Q: How does a binder cover a helical surface where leucine, isoleucine and valine lie among charged side chains? That is the problem posed by this phosphopantetheine binding protein from Bradyrhizobium.

The target: MPNSATETAAAPHAVAVPDSPVNVIVRLLKHIAERLDDVGERVSLACGVASVELEVLESFDLGDDLNDRRKALGDDLLEIEIALHGLNEVVDLINELTS

The starting minibinder: SETEAERKQRLLREVREELGPDSKVWKRIRRWVRENPGAPVEEVARAIRRIQGEALVEIREDLLEAARIGRLVQDDPASAAANVPRLERILGRI

Predicted complex (target, then binder):
């Protein structure tokens, strides 16, 4: 990754380069996606525990409303991953144009 | 056999283990239980599911906003600096 600009051979610009705001956006989006995926998984597991106490022994059955919301969360996480990919492509293009 | 109080305590322990003791969702559940100390275990289980559903709605809204910000920056990279604080606020909410 760091060698795309030949920074080791003749590229002093690779060392002390400050984070661009676009790179900060990419990192924040990745962090948000990781946190939301973890929260979604934990919420799903906890719903299973509560469902057992309702005498519904279906660990994967979160009730229709909660299952719909869990599925929507998964679809939204995919959208963030797509946006992250698009942002990385933009960062690469900017870096190419400004080098 | 388990008493109702023991069932309630076991349910809350297991939910805390899955969510994590520092989870905002767990803290909302704990607060509800403190406010409803006489609730039978079935009501506690229903409240847990309701509170989790509310949390999923909030998570989805935050995710959609983060995606919109990502697409804004993708379409207009110069806007990135102005949008960093918006993403930082979203991250801080989750």
């Amino acid at each position: 990754m760091p060698n795309s600009a030949t920074e080791t051979a003749a590229a002093p610009h690779a060392v002390a380069v400050p984070d661009s705001p676009v790179n900060v956006i990419v990192r924040l989006l990745k962090h948000i996606a990781e946190r939301l995926d973890d929260v979604g998984e934990r919420v799903s597991l906890a719903c299973g525990v509560a469902s057992v106490e309702l005498e519904v022994l279906e660990s994967f059955d979160l009730g229709d409303d909660l299952n719909d919301r869990r599925k929507a969360l998964g679809d939204d996480l995919l959208e963030i991953e797509i946006a992250l990919h698009g942002l990385n492509e933009v960062v690469d293009l900017i870096n190419e144009l400004t080098s | 056999s388990e008493t109702e109080a023991e069932r309630k305590q076991r349910l809350l322990r297991e939910v805390r283990e899955e969510l994590g003791p520092d989870s905002k969702v767990w803290k909302r559940i704990r607060r509800w239980v403190r406010e409803n100390p006489g609730a039978p275990v079935e009501e506690v289980a229903r409240a847990i599911r309701r509170i989790q559903g509310e949390a999923l709605v909030e998570i989805r809204e935050d995710l959609l906003e983060a995606a919109r910000i990502g697409r804004l920056v993708q379409d207009d990279p110069a806007s990135a600096a102005a949008n960093v604080p918006r993403l930082e606020r979203i991250l801080g909410r989750i």

A: It has to bury the greasy patches while leaving the charges paired or in water. All structures and outcomes here are computed predictions, not assay results.

Q: Binder Ile59 rests on target Leu36, Val39 and Leu73, and binder Val84 on target Val24 and Ile25. Frankly, is mutating isoleucine 59 to phenylalanine and valine 84 to isoleucine bad news for binding?

A: No, good news: predicted binding rises, and this becomes the baseline. Binder Phe59 keeps target Leu36 and Val39, while binder Ile84 adds target Pro21. Larger side chains may fill the surface better, though neither mutation can be credited alone.

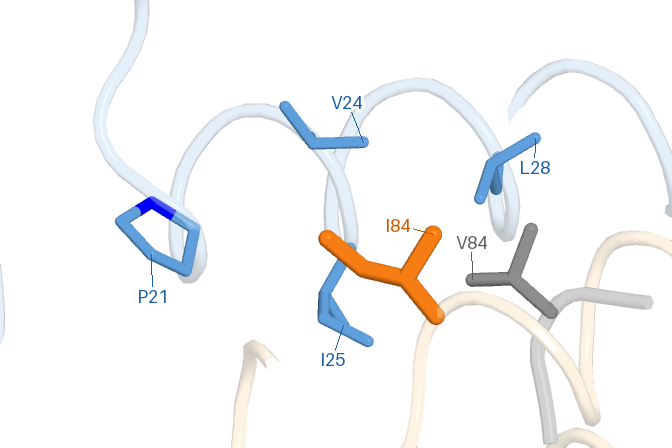
Valine 84 to isoleucine, with the old side chain gray, the new one orange, and target Pro21, Val24, Ile25 and Leu28 blue. Throughout, dashed lines are the polar contacts of just the one model drawn; the text counts only contacts that most of the models share.

Q: Binder Asn83 only grazes target Ile25. What does asparagine 83 to valine do to binding?

A: It weakens predicted binding, so the baseline stays. Valine still only brushes target Ile25, and probably brings a shape that helices dislike without burying much more surface.

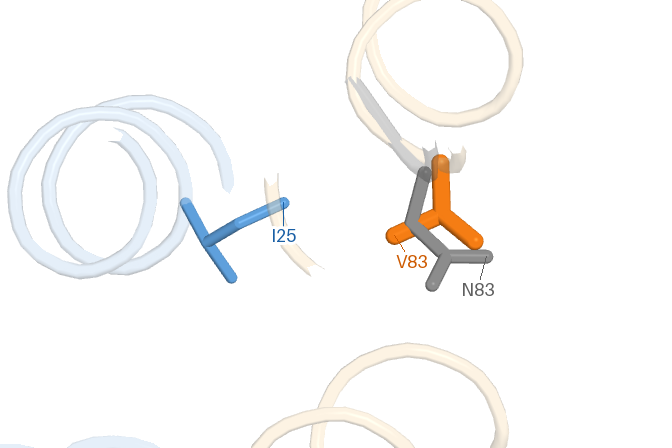
Asparagine 83 to valine, beside target Ile25.

Q: Binder Gln52 touches target Val43, and binder Leu87 nestles among target Ile25, Leu28, Leu29 and Ile32. Do glutamine 52 to glutamate and leucine 87 to isoleucine cost us anything?

A: Yes, some modelled binding is lost. The glutamate adds target Ala46 and Cys47, hydrogen bonding to the latter's backbone, but the isoleucine loses target Ile32. Either a partly buried charge or the altered branching could be responsible.

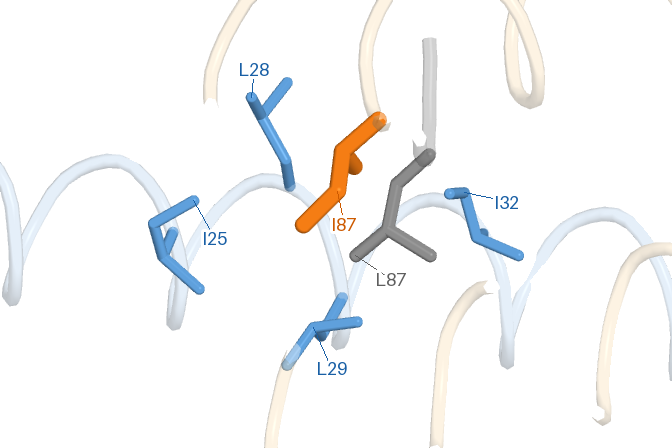
Leucine 87 to isoleucine, among target Ile25, Leu28, Leu29 and Ile32.

Q: Binder Glu42 hardly reaches target Leu54. Does the glutamate 42 to tyrosine variant bind less or more avidly than the baseline?

A: Less avidly, by prediction. The ring meets target Leu57, but contacts elsewhere lapse, including binder Val41 with target Glu53. Fitting it in may disturb its neighbors.

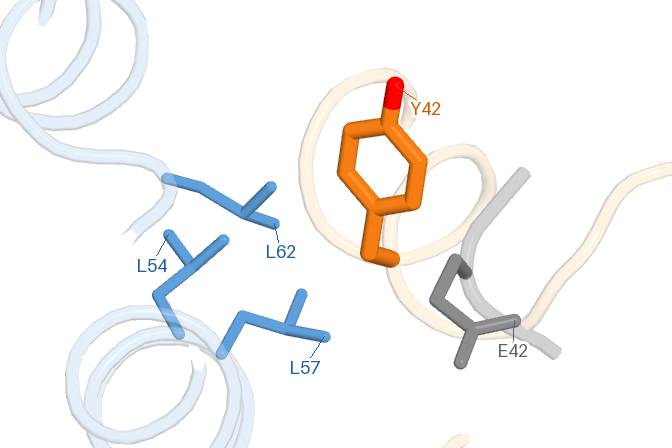
Glutamate 42 to tyrosine, near target Leu54, Leu57 and Leu62.

Q: Binder Phe59 covers target Leu36 and Val39, and binder Leu87 the patch around target Leu28. How would you classify phenylalanine 59 to tryptophan with leucine 87 to tyrosine: enhancing, neutral or detrimental?

A: Severely detrimental to predicted affinity. The binder docks differently, with the tryptophan on target Ala46, Val49 and Ala50, and the tyrosine on the target's Val39 and Leu87. One or both rings may be too bulky for the earlier fit.

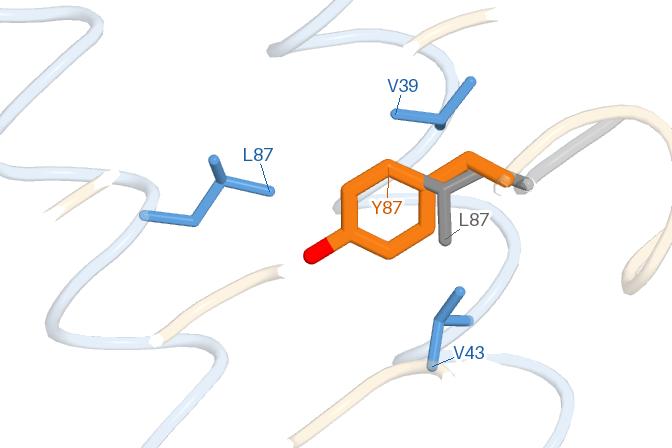
Leucine 87 to tyrosine, with the old binder laid onto the new pose beside target Val39, Val43 and Leu87.

Q: Binder Leu19 lies against target Arg42, Val43 and Ala46, with a backbone hydrogen bond to that arginine. Binder Arg49 meets target Ala50 and Arg70. Could leucine 19 to phenylalanine with arginine 49 to proline weaken the interaction?

A: Yes, it is expected to. The phenylalanine finds no lasting contact, and the proline touches target Arg69. Proline may distort the helix, though losing the leucine's contacts could matter too.

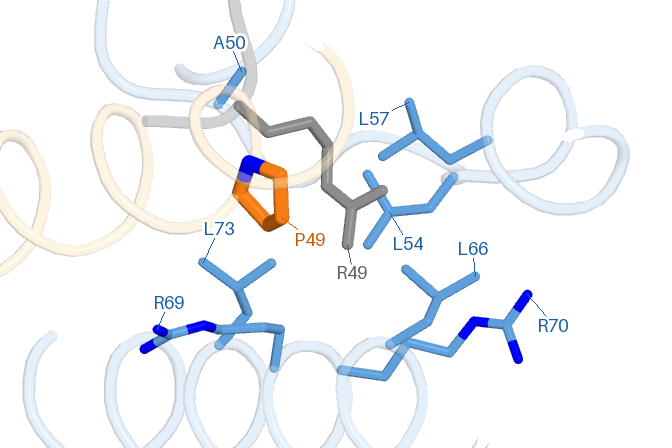
Arginine 49 to proline, with target residues including Ala50, Leu54, Arg69 and Arg70.

Q: Binder Leu11 leans on target Val49 and Glu53. Is leucine 11 to phenylalanine bad news?

A: No, the prediction is neutral news, and the baseline stands. The ring keeps target Glu53 and trades target Val49 for Ala50, apparently an even exchange.

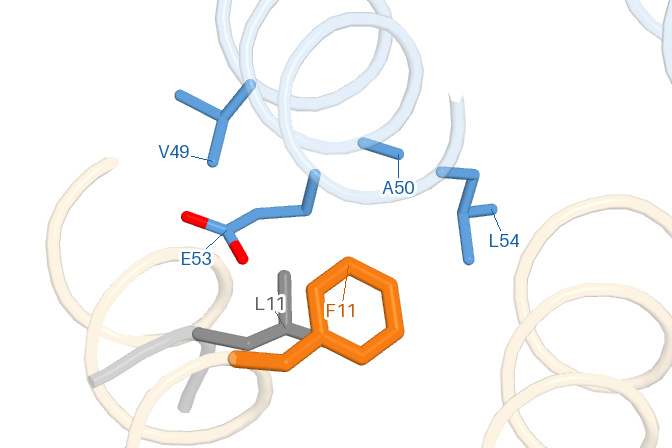
Leucine 11 to phenylalanine, beside target Val49, Ala50, Glu53 and Leu54.

Q: Back to binder Gln52, against target Val43. What does glutamine 52 to isoleucine do?

A: Nothing notable; computed binding holds steady, and glutamine stays. Isoleucine adds target Ala46 and Cys47, but other contacts come and go, perhaps cancelling any benefit.

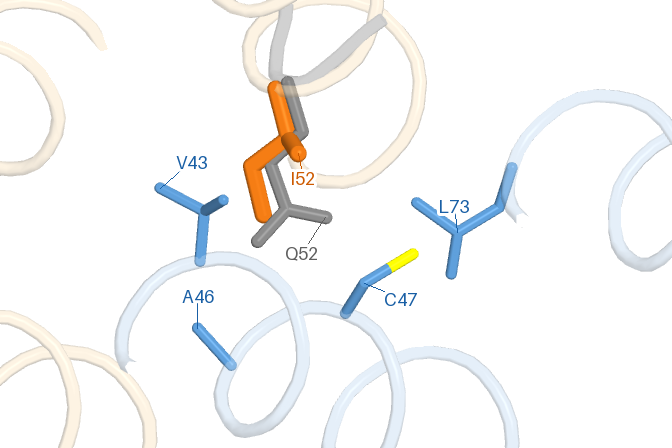
Glutamine 52 to isoleucine, near target Val43, Ala46, Cys47 and Leu73.

Q: Binder Ile84 sits on target Pro21, Val24 and Ile25, and binder Ile90 on target Ile32. Is there a cost to isoleucine 84 to methionine with isoleucine 90 to leucine?

A: Yes, a large loss of predicted binding. The binder cannot be placed reliably, so there are no trustworthy new contacts to explain it.

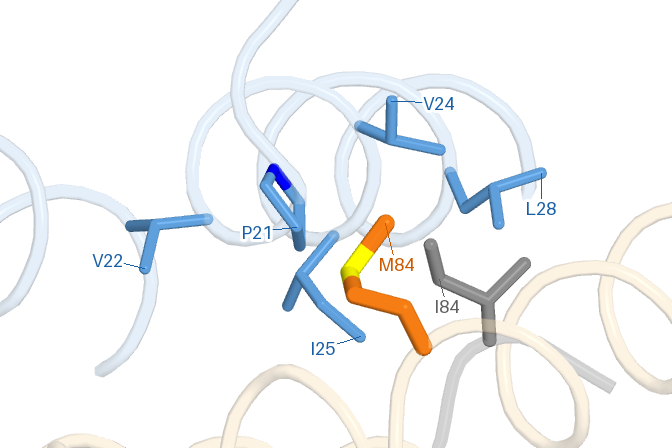
Isoleucine 84 to methionine, with the variant laid onto the earlier pose near target Pro21, Val24 and Ile25.

Q: Binder Arg49 still lies against target Ala50 and Arg70. Does the arginine 49 to aspartate variant bind less or more avidly?

A: More avidly in the model, making it the new baseline. Aspartate only skims target Cys47, Ala50 and Leu54, while binder Arg7 and Val41 gain target Leu57. Removing a long, positive side chain from beside a target arginine may help, provided the helix is preserved.

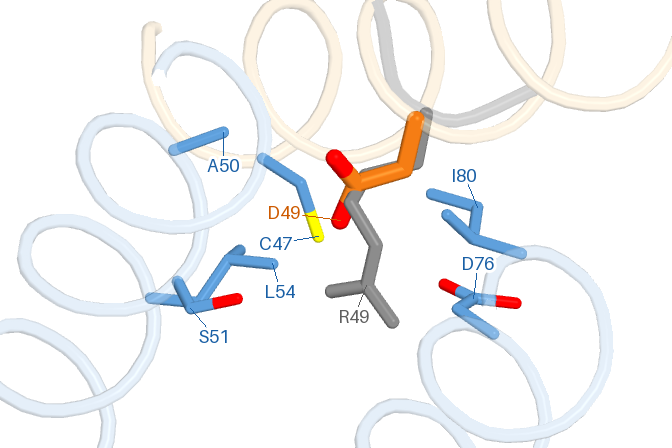
Arginine 49 to aspartate, with the old binder laid onto the new pose near target Cys47, Ala50, Ser51 and Leu54.

Q: Binder Leu19 contacts target Arg42, Val43 and Ala46, and the binder's terminal Ile94 contacts target Arg35 and Leu36. Is leucine 19 to tyrosine with isoleucine 94 to phenylalanine enhancing, neutral or detrimental?

A: Strongly detrimental to computed affinity. Both rings keep those partners, and the phenylalanine adds target Ile32. Binder Arg7 loses its salt bridge to target Glu53, but the contacts hardly explain so large a drop.

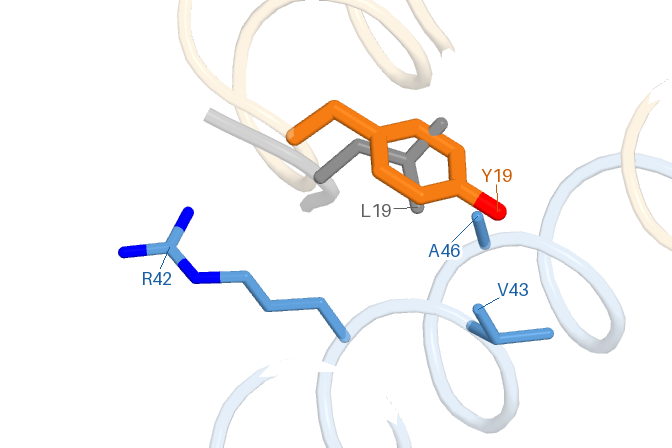
Leucine 19 to tyrosine, with the old binder laid onto the new pose beside target Arg42, Val43 and Ala46.

Q: Binder Asp49 skims target Cys47, Ala50 and Leu54, and binder Leu63 rests on target Leu36. Could aspartate 49 to histidine with leucine 63 to glycine weaken the interaction?

A: Unlikely; the pair is predicted to strengthen it and joins the baseline. Histidine hydrogen bonds to target Ser51 and the backbone of target Cys47, and also fits against target Ala50, Leu77 and Ile80. Glycine makes only glancing contact. The histidine's fit is a plausible reason, but removing the leucine may also let the helices settle.

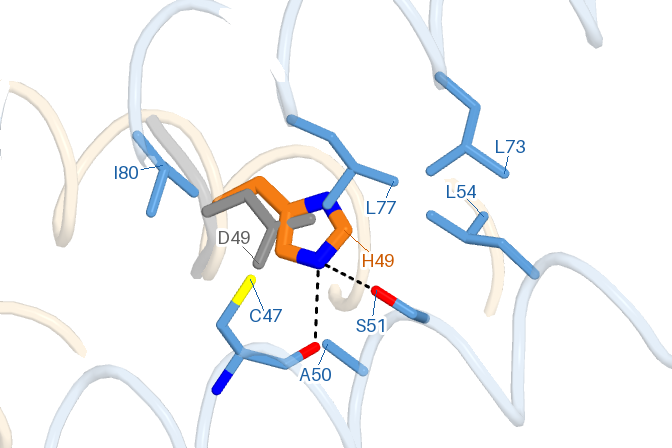
Aspartate 49 to histidine, among target Cys47, Ala50, Ser51, Leu77 and Ile80.

Q: Binder Arg7 forms a salt bridge with target Glu53, and binder Val73 touches target Ile25. Is arginine 7 to isoleucine with valine 73 to methionine bad news?

A: No, it is neutral for predicted binding, and neither is kept. That salt bridge goes, while methionine adds target Val22. The effects may offset each other, or both may be small.

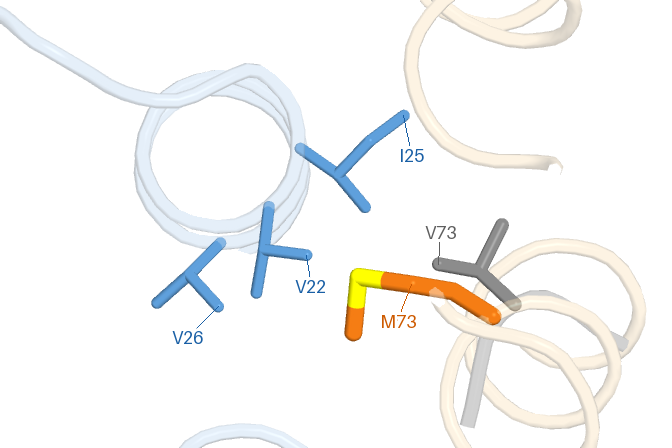
Valine 73 to methionine, near target Val22, Ile25 and Val26.

Q: Binder Ala80 abuts target Pro21 and Val22. What does alanine 80 to lysine do to binding?

A: Little; modelled binding holds steady, so alanine remains. Lysine adds target Ile25 as binder Ala81 loses target Pro21. Its hydrocarbon stem can probably lie on the patch with the charge left in water.

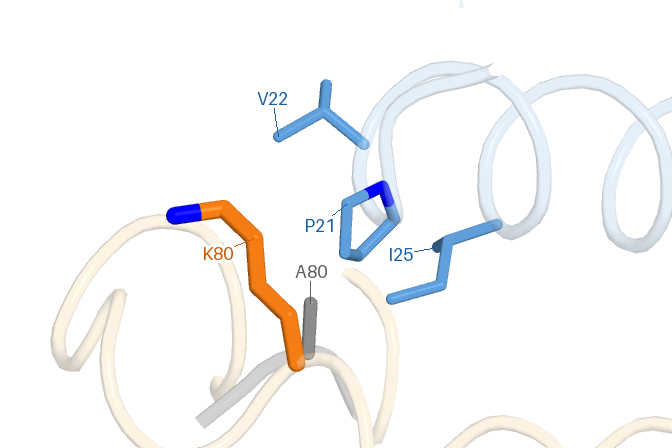
Alanine 80 to lysine, beside target Pro21, Val22 and Ile25.

Q: Binder Leu91 lies along target His31, Ile32 and Arg35. Does leucine 91 to glutamine cost us anything?

A: No cost; predicted binding holds, and the baseline is unchanged. Glutamine retains only target Ile32, but a new backbone hydrogen bond between binder Ile94 and target Arg35 may compensate.

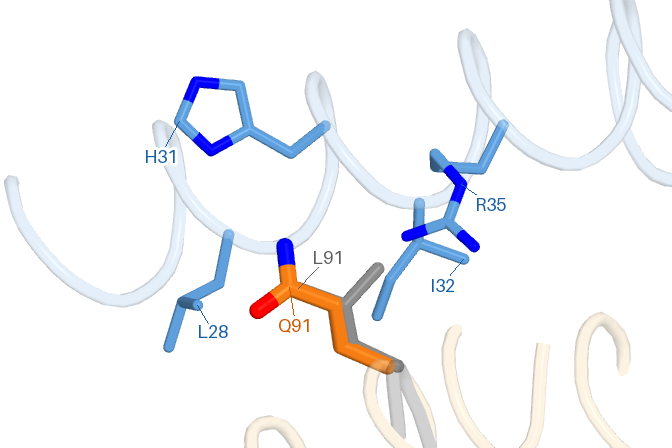
Leucine 91 to glutamine, near target Leu28, His31, Ile32 and Arg35.

Q: Binder Arg60 now meets target Gly86, and binder Leu64 meets target Val90. With arginine 60 to tyrosine and leucine 64 to alanine, does the variant bind less or more avidly?

A: About equally, by prediction. Tyrosine covers target Gly86 and Val90 while alanine nearly lets go, so the ring may replace the leucine's packing.

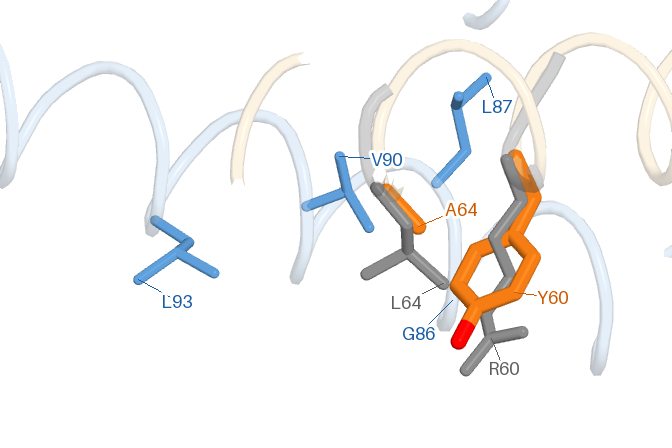
Arginine 60 to tyrosine and leucine 64 to alanine, beside target Gly86, Leu87, Val90 and Leu93.

Q: Which design comes out best overall?

A: The one carrying His49, Phe59, Gly63 and Ile84, which is predicted to bind far better than the start.

Its sequence: SETEAERKQRLLREVREELGPDSKVWKRIRRWVRENPGAPVEEVARAIHRIQGEALVEFREDGLEAARIGRLVQDDPASAAANIPRLERILGRI

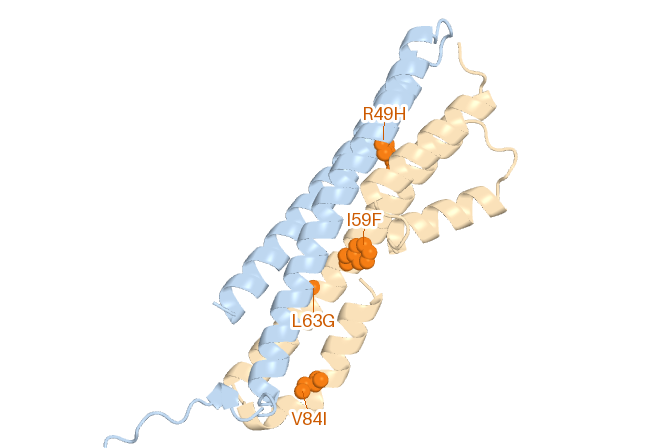
The whole final complex, with the target pale blue, the binder pale orange, and side chains that differ from the start as orange spheres.

Q: So what does this target want from a binder?

A: The predictions favor closely fitted hydrophobic side chains: binder Ile84 and Leu87 along the target helix from Pro21 to Ile32, binder Phe59 over target Leu36 and Val39, and binder Leu19 against target Val43 and Ala46. At binder position 49 they favor histidine, which both packs and hydrogen bonds, here accompanied by glycine at 63. Binder Arg7 and Arg10 pair with target Glu53, though the former can go in at least one combination.

Binder positions 11, 80 and 91 tolerate the substitutions tried, and 52 accepts isoleucine. The predictions discourage tyrosine at binder position 42 and valine at 83. They also disfavor variants with aromatic rings at 19, proline at 49, replacements for leucine at 87, or methionine at 84 with leucine at 90, although those warnings all come from paired mutations.